Substitutions in a minibinder for dynein light chain 4

The target is axonemal dynein light chain 4 from Nematocida.

Target sequence: MADPGTADELQDKKIEVLIKDVPEDVQTEVADICMAAPNIGDYRKYSKLIRDTLDSKFGKGWNVIMGESFAGSCSVAKNGILQIRITGTLILVFKSCSIIKESTK

Starting binder sequence: SLLSRRRRYVRVKVKVTVLGLTFTLEFEVPVPGEGDPPPPPEGYYYFMPDLDYDEDDEEDRERAEEIYDAINEAANAAAEEEIKKALAQ

Predicted complex (target, then binder):
């Protein structure tokens, strides 16, 4: 019997992991948020949700960049970078270290 | 697959200081081609920075929103300027 009308088009979102240097549960939290998002193009909403969730569960210091496409360089802590793509949206998650908060002289 | 990677990118470097915090971003964004969808209202991307604030304090949340707006306005304006330069070239 052919699969009827619940083809799971929303559940069939594919997450492409481009860079992974985070614990598995960090990746899982980000993936869960992205899979549940009805409109991942709402960058402000979902970048905040991802940051706040990671800060709450894994400690503060998380940054999130969302957009169509970008190639970025940033100073990150080890075990603190995840880059994924979902439905044409690129999401970069990274944990900063205290040097980002230092004033330059 | 080289032809699918012919999209031009512009490098954006922006430093924003707001409320005593300095945020430095350096990234590349694609130059839109024919048929590309328009950017969302907030621009091609959105940066949600590491920010230490008390989310249970409404005034602190409002100050955080001011920081987000400043960072993203500056970063997306810089990206738009670089894209305009690239399109004029």
């Amino acid at each position: 019997m052919a699969d009827p009308g619940t083809a799971d088009e929303l559940q069939d979102k594919k997450i492409e992991v481009l860079i992974k240097d985070v614990p598995e549960d960090v990746q899982t939290e980000v993936a869960d948020i992205c899979m549940a998002a009805p409109n991942i193009g709402d960058y402000r909403k979902y970048s905040k949700l991802i940051r706040d969730t990671l800060d709450s569960k894994f400690g503060k210091g998380w940054n999130v960049i969302m957009g169509e496409s970008f190639a970025g360089s940033c100073s990150v802590a080890k075990n603190g970078i995840l880059q994924i793509r979902i439905t044409g949206t690129l999401i970069l998650v990274f944990k900063s270290c205290s040097i980002i908060k230092e004033s330059t002289k | 697959s080289l032809l699918s990677r012919r999209r031009r990118y512009v490098r954006v470097k922006v430093k924003v200081t707001v409320l005593g915090l300095t945020f430095t971003l350096e990234f590349e964004v694609p130059v839109p081609g024919e048929g590309d969808p328009p950017p969302p209202p907030e621009g091609y991307y959105y940066f949600m920075p590491d920010l230490d604030y008390d989310e249970d304090d409404e005034e602190d949340r409002e100050r955080a929103e001011e920081i987000y707006d400043a960072i993203n306005e500056a970063a997306n304006a810089a990206a738009e300027e670089e894209i305009k330069k690239a399109l004029a070239q």

All structures and effects on binding here are computational predictions, not measurements.

1. Does binding survive M48E in the binder intact? Prediction: No, it weakens greatly. Binder M48, on the third strand, packs against target S47, K48 and R51 and pairs its backbone with target V64. With glutamate there is no reliable pose. The site probably suits a nonpolar side chain, despite the positive charges nearby.

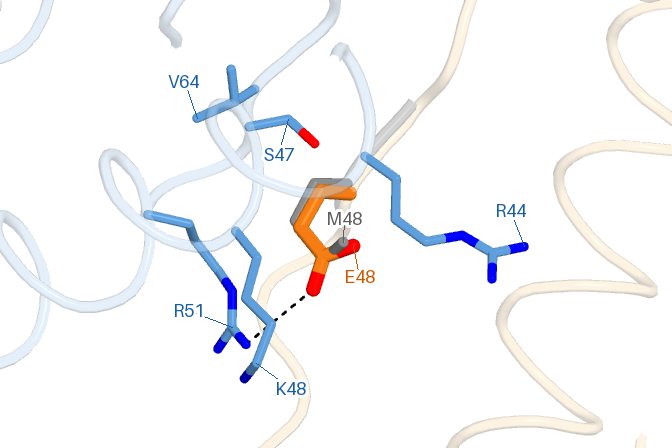
M48E near target S47, K48, R51 and V64, with the old side chain gray, the new one orange and target residues blue. Dashes in these pictures mark polar contacts in a single prediction; some don't hold up in repeat predictions, and the text doesn't count them.

2. Imagine a binder that differs from the running best, still the starting design, only by Y68K. How would its affinity compare? Prediction: Much lower. The helix residue Y68 lies against target R51 and hydrogen-bonds to it. Lysine yields no dependable pose, plausibly because it trades that ring for a charge that repels arginine.

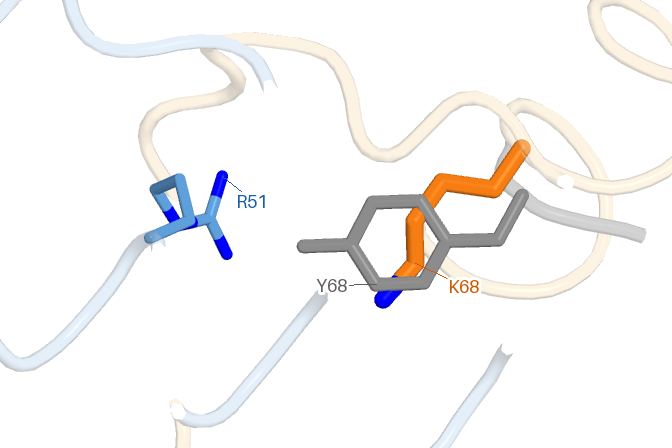
Y68K beside target R51.

3. Up, down or flat: binding after M48D/P49D? Prediction: Far down. M48 supplies packing, and the backbone of the loop residue P49 hydrogen-bonds to target R51. The variant cannot be placed with confidence, and this step does not separate the two substitutions.

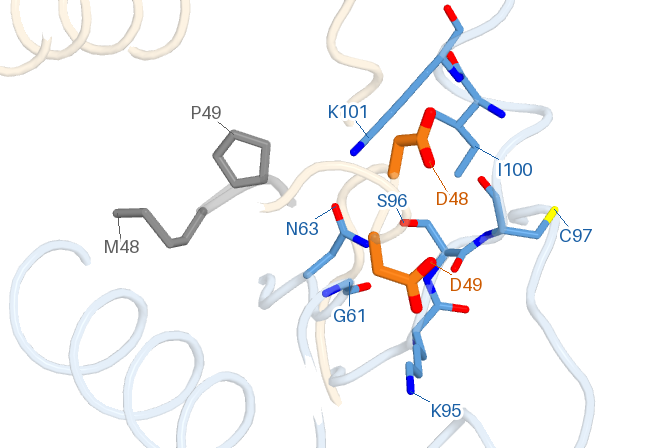
M48D/P49D laid onto the earlier pose, near target G61, N63 and S96.

4. Does binding hold up under Y45L? Prediction: Yes, and it improves greatly. Loop residue Y45 only grazes target Y43, I65, M66 and G67, whereas leucine packs against I65. The pose shifts, bringing binder Y9 against target A71 and binder P40 against target E68. The smaller, nonpolar side chain may let the binder settle more snugly. This becomes the running best.

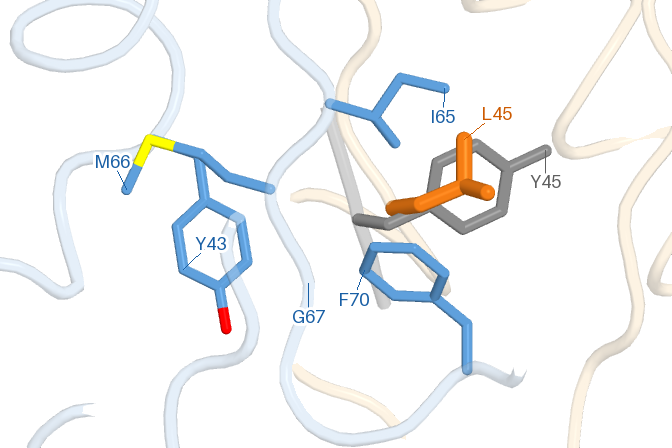
Y45L among target Y43, I65, M66, G67 and F70.

5. Suppose the running best, now carrying L45, takes Y46H. How would its affinity compare? Prediction: Much lower. Y46, on the third strand, packs against target Y43 and R44, hydrogen-bonds to R44 and pairs its backbone with target M66. Histidine keeps Y43 and M66 but loses R44, and binder D50 loses its backbone bond to target W62. The smaller ring may fill this site less well.

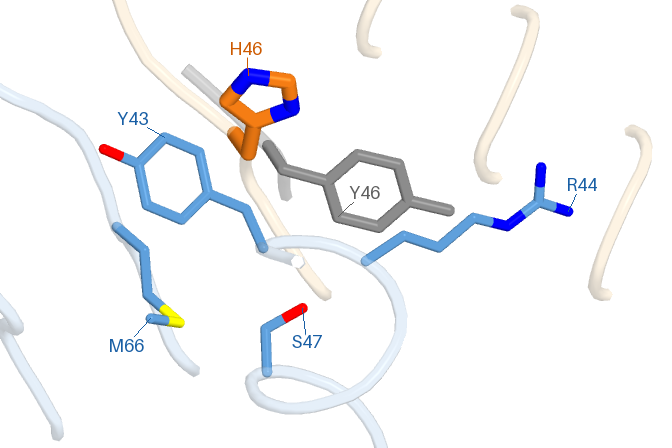
Y46H near target Y43, R44 and M66.

6. Up, down or flat: binding after Y46I? Prediction: Sharply down. Isoleucine also keeps target Y43 and M66 while giving up R44, and binder Y9 leaves target A71. Nonpolar bulk alone seems a poor substitute for the shape of tyrosine.

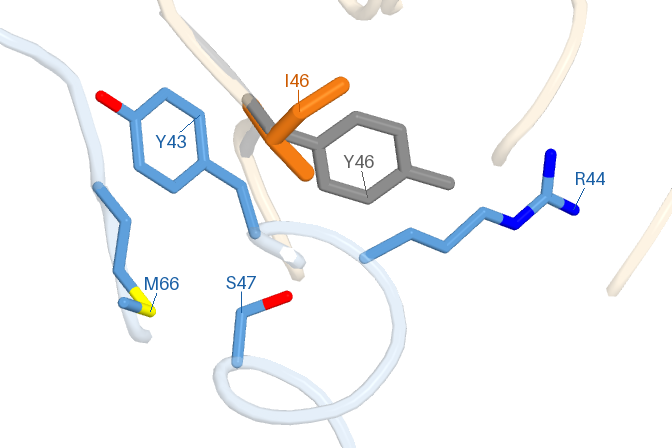
Y46I near target Y43, R44 and M66.

7. Does binding survive V29T/Y44A intact? Prediction: No, it weakens greatly. V29, on the second strand, brushes target S69 and F70, while threonine makes no lasting contact. Loop position 44 only skims target G67 and E68 with either side chain. These faint contacts do not explain the drop, and neither substitution can be singled out.

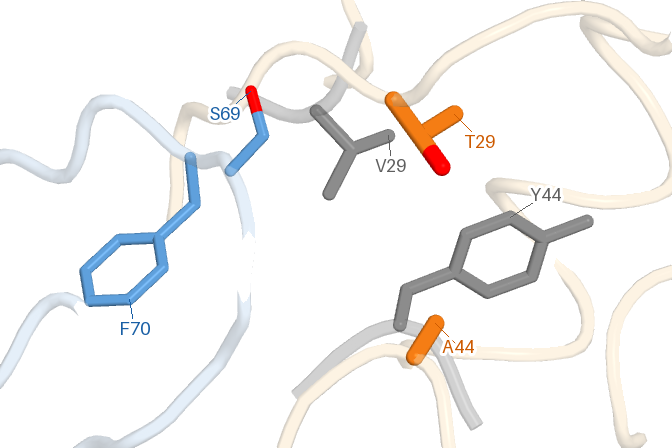
V29T/Y44A with target S69 and F70.

8. Imagine the running best with only E65M changed. How would its affinity compare? Prediction: Much lower. From the binder's helix, E65 forms a salt bridge with target R44, which methionine scarcely reaches. The backbone bond from binder D50 to target W62 also goes. R44 appears to need an acidic partner here.

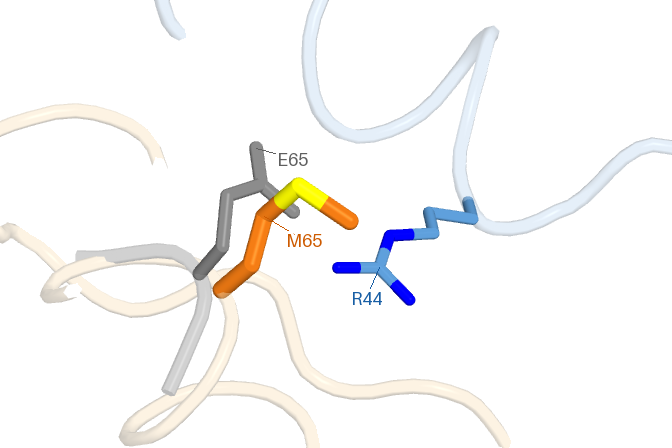
E65M beside target R44.

9. Up, down or flat: binding after F27W? Prediction: Down. F27, on the second strand, has only a glancing contact with target A71, and tryptophan has no consistent one. Binder P40 also leaves target E68. The larger ring might disturb the binder's own packing, but the contacts give no clear cause.

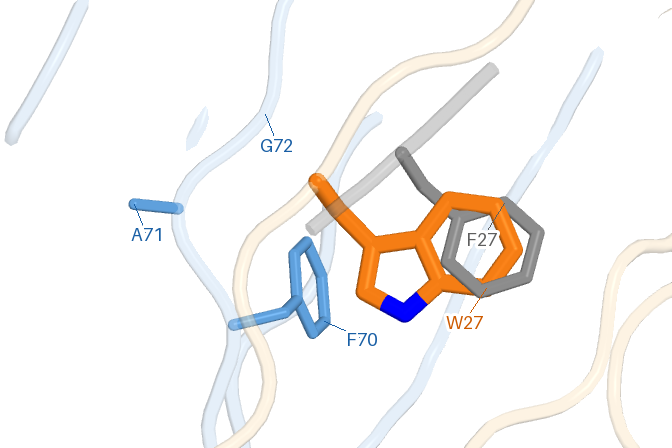
F27W near target F70, A71 and G72.

10. Does binding come through L51M intact? Prediction: No, it weakens. Leucine and methionine at this loop position both just brush target R51. Binder P40 loses its contact with target E68, but little else accounts for the decline.

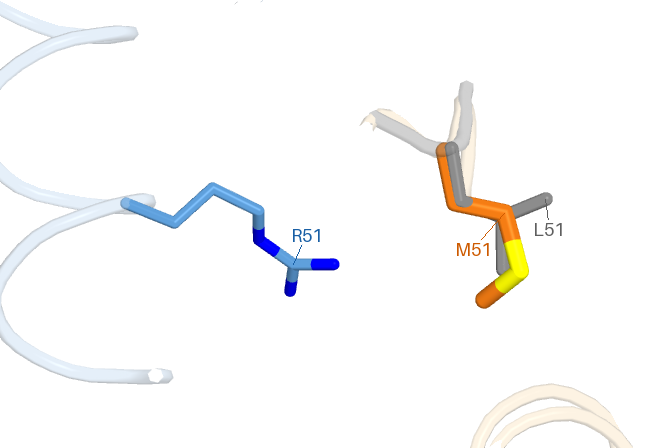
L51M beside target R51.

11. Picture the running best with P49D alone. How would its affinity compare? Prediction: Much lower. The backbone bond to target R51 gives way to no reliable pose at all, so this half of step 3 is damaging by itself. Proline's rigidity may hold the loop in shape just after the third strand.

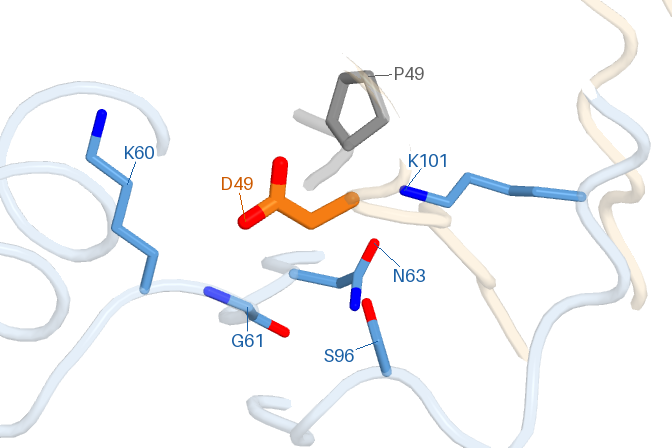
P49D laid onto the earlier pose, near target K60, G61 and N63.

12. Up, down or flat: binding after Y9W/E28A? Prediction: Up. On the first strand, Y9 packs against target A71, while W9 packs against target F70. On the second, A28 keeps the backbone bond to A71 that E28 makes but gives up its packing there. The new aromatic contact may help, though the credit belongs to the pair. Binder P40 leaves target E68 here too, so that contact seems dispensable. Both substitutions join L45 in the running best.

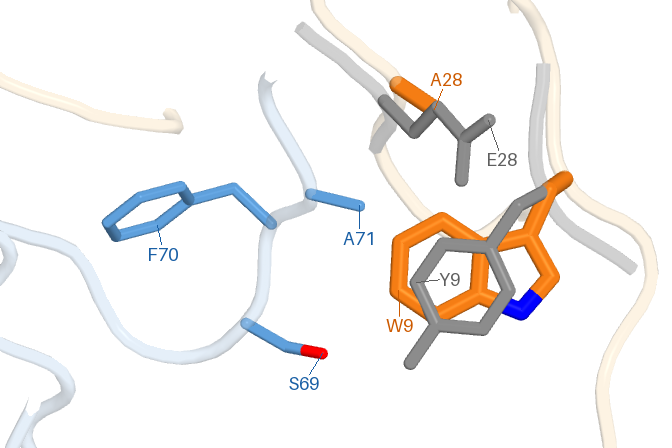
Y9W/E28A near target S69, F70 and A71.

13. Does binding survive M48E in this new running best? Prediction: No, it weakens greatly. This time there is a pose: glutamate keeps methionine's packing partners and backbone bond, and adds a salt bridge to target R51. However, binder Y53 loses its hydrogen bond to R51, and binder D50 comes near the like charge of target D55. The salt bridge probably cannot repay the cost of burying a charge.

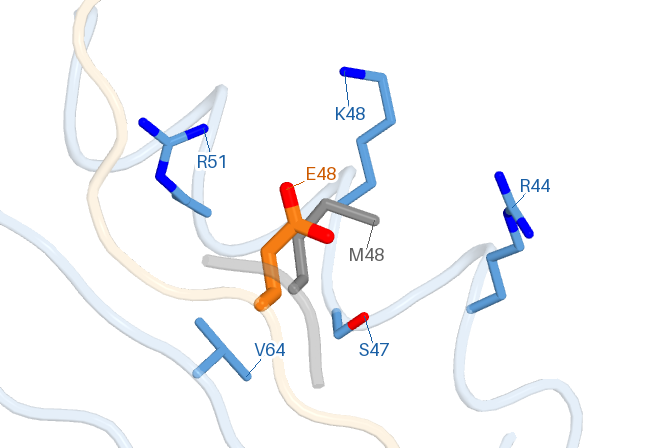
M48E among target S47, K48, R51 and V64.

14. Imagine a version that differs from the running best only by D50H. How would its affinity compare? Prediction: Roughly unchanged. In this loop, histidine keeps the packing on target G61 and the backbone bond to N63, but drops the hydrogen bonds to W62 and S96. Binder D52 also loses its salt bridge with target K60. These polar contacts seem to add little, and D50 stays.

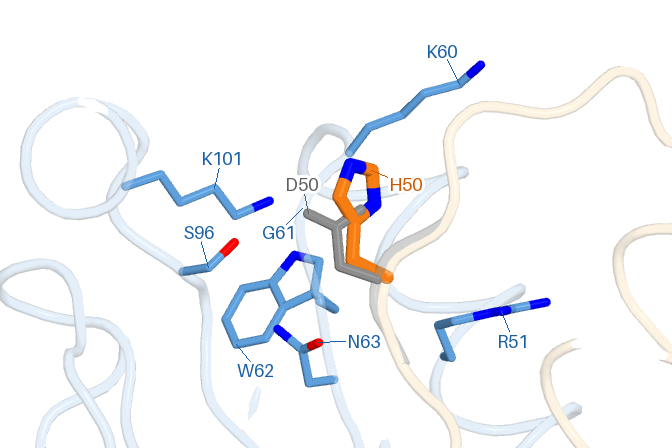
D50H near target K60, G61, W62, N63 and S96.

15. Up, down or flat: binding after T22L/Y46W? Prediction: Far down. T22, on the second strand, hydrogen-bonds to target T104, and Y46 rests against target Y43 and R44. No trustworthy pose remains. Leucine lacks the hydroxyl and tryptophan may be too large, but either could be responsible.

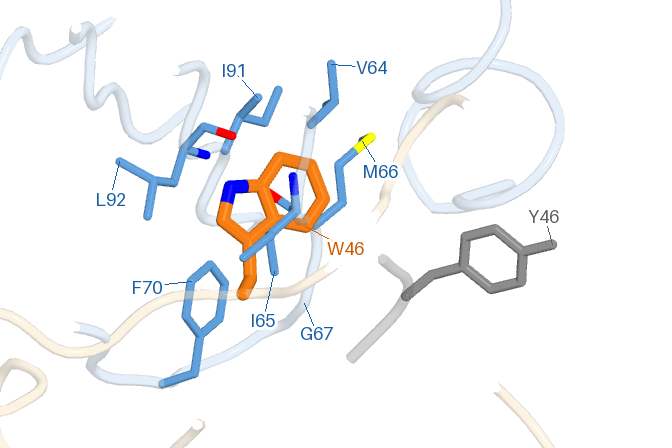
Y46W laid onto the earlier pose, near target V64, I65, M66 and F70.

16. Does binding survive Y53G intact? Prediction: No, it weakens. Loop residue Y53 hydrogen-bonds to target R51, whereas glycine only grazes target K60. Binder E55 gains a salt bridge with R51, while binder D52 loses its own with K60. The missing tyrosine contact and a floppier loop may both contribute.

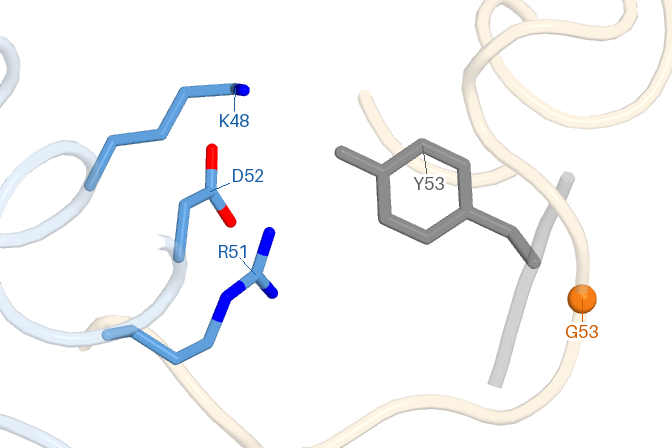
Y53G near target K48, R51 and D52.

17. Suppose Y46H is made in the present running best. How would its affinity compare? Prediction: Lower. Histidine now keeps the packing on target Y43 and R44 and the backbone bond to M66, though binder F47 leaves target N63. Merely touching R44 is apparently not enough, and the size and shape of tyrosine may matter more.

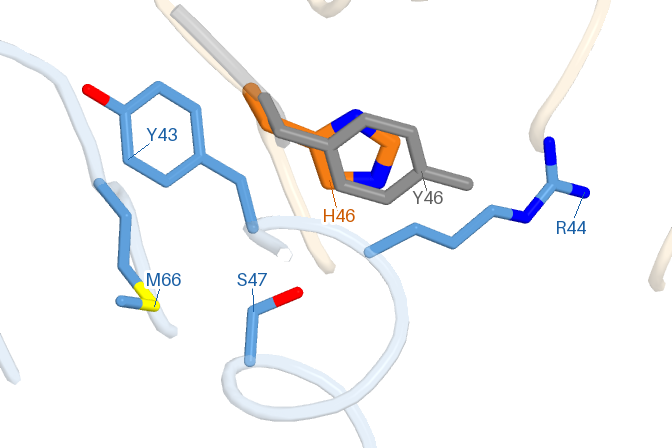
Y46H beside target Y43, R44 and M66.

18. Up, down or flat: binding after G20L? Prediction: Flat. Loop residue G20 skims target T104, and leucine skims S103 and T104. The added bulk seems to find nothing firm to pack against, so G20 stays.

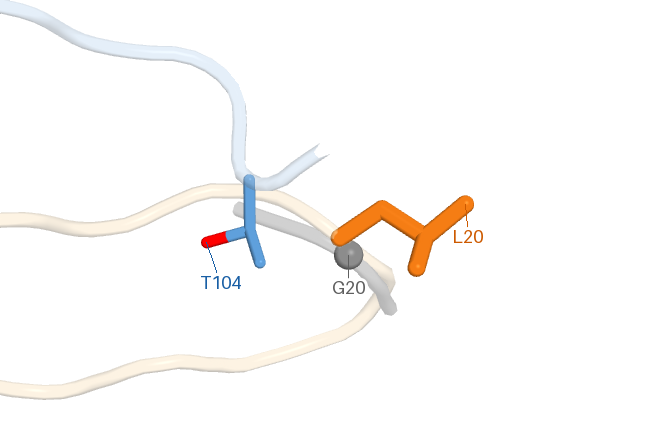
G20L beside target T104.

19. Does binding hold up under L21R? Prediction: Yes, and it improves. L21, on the second strand, has no persistent contact with the target, whereas arginine forms a salt bridge with target E102. That charge pairing probably outweighs binder F47 leaving target N63. R21 is carried forward.

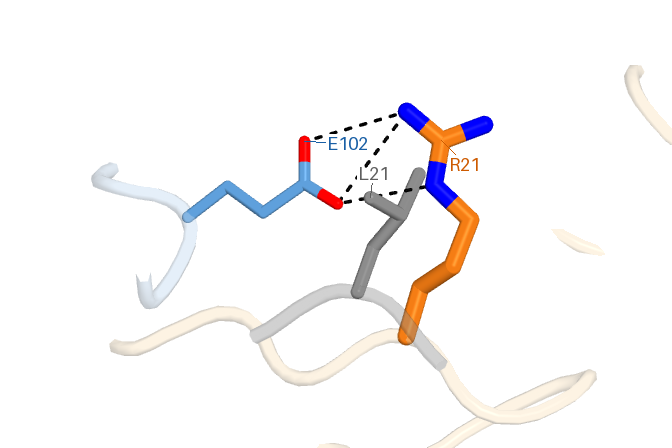
L21R beside target E102.

The best design overall carries Y9W/L21R/E28A/Y45L. It has a confidently modelled interface and is predicted to bind far better than the starting design.

Final binder sequence: SLLSRRRRWVRVKVKVTVLGRTFTLEFAVPVPGEGDPPPPPEGYLYFMPDLDYDEDDEEDRERAEEIYDAINEAANAAAEEEIKKALAQ

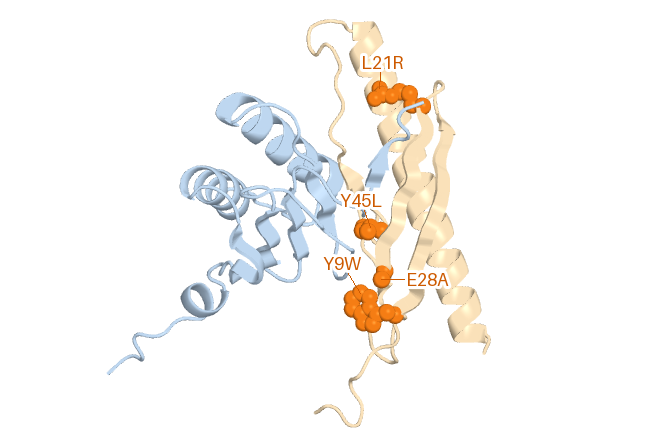
The final complex, with the target pale blue, the binder pale orange and the side chains that differ from the start as orange spheres.

The predictions favor a binder that pairs its backbone with the target's along two strands. Binder Y46 and M48 meet target M66 and V64, while binder T22, T24, E26 and A28 meet target S103, K101, I99 and A71. Around that frame they favor tyrosine at 46 against target Y43 and R44, methionine at 48 against the target's helix, proline at 49, and leucine at 45 on target I65 and F70. W9 also rests on F70 and is favored together with A28. Binder F23, L25, F47 and I71 cover target I100, though their share is not isolated.

Among polar contacts, the predictions favor acidic binder residues facing target R44 (E65, alongside the untested D69), tyrosines at 53 and 68 for target R51, and arginine at 21 for target E102. Positions 20 and 50 tolerate the changes tried. The main things to avoid are acids at 48 or 49, lysine at 68, and loss of Y46 or the charge at 65. Even F27 and L51, which hardly meet the target, are predicted to do better than their close chemical relatives.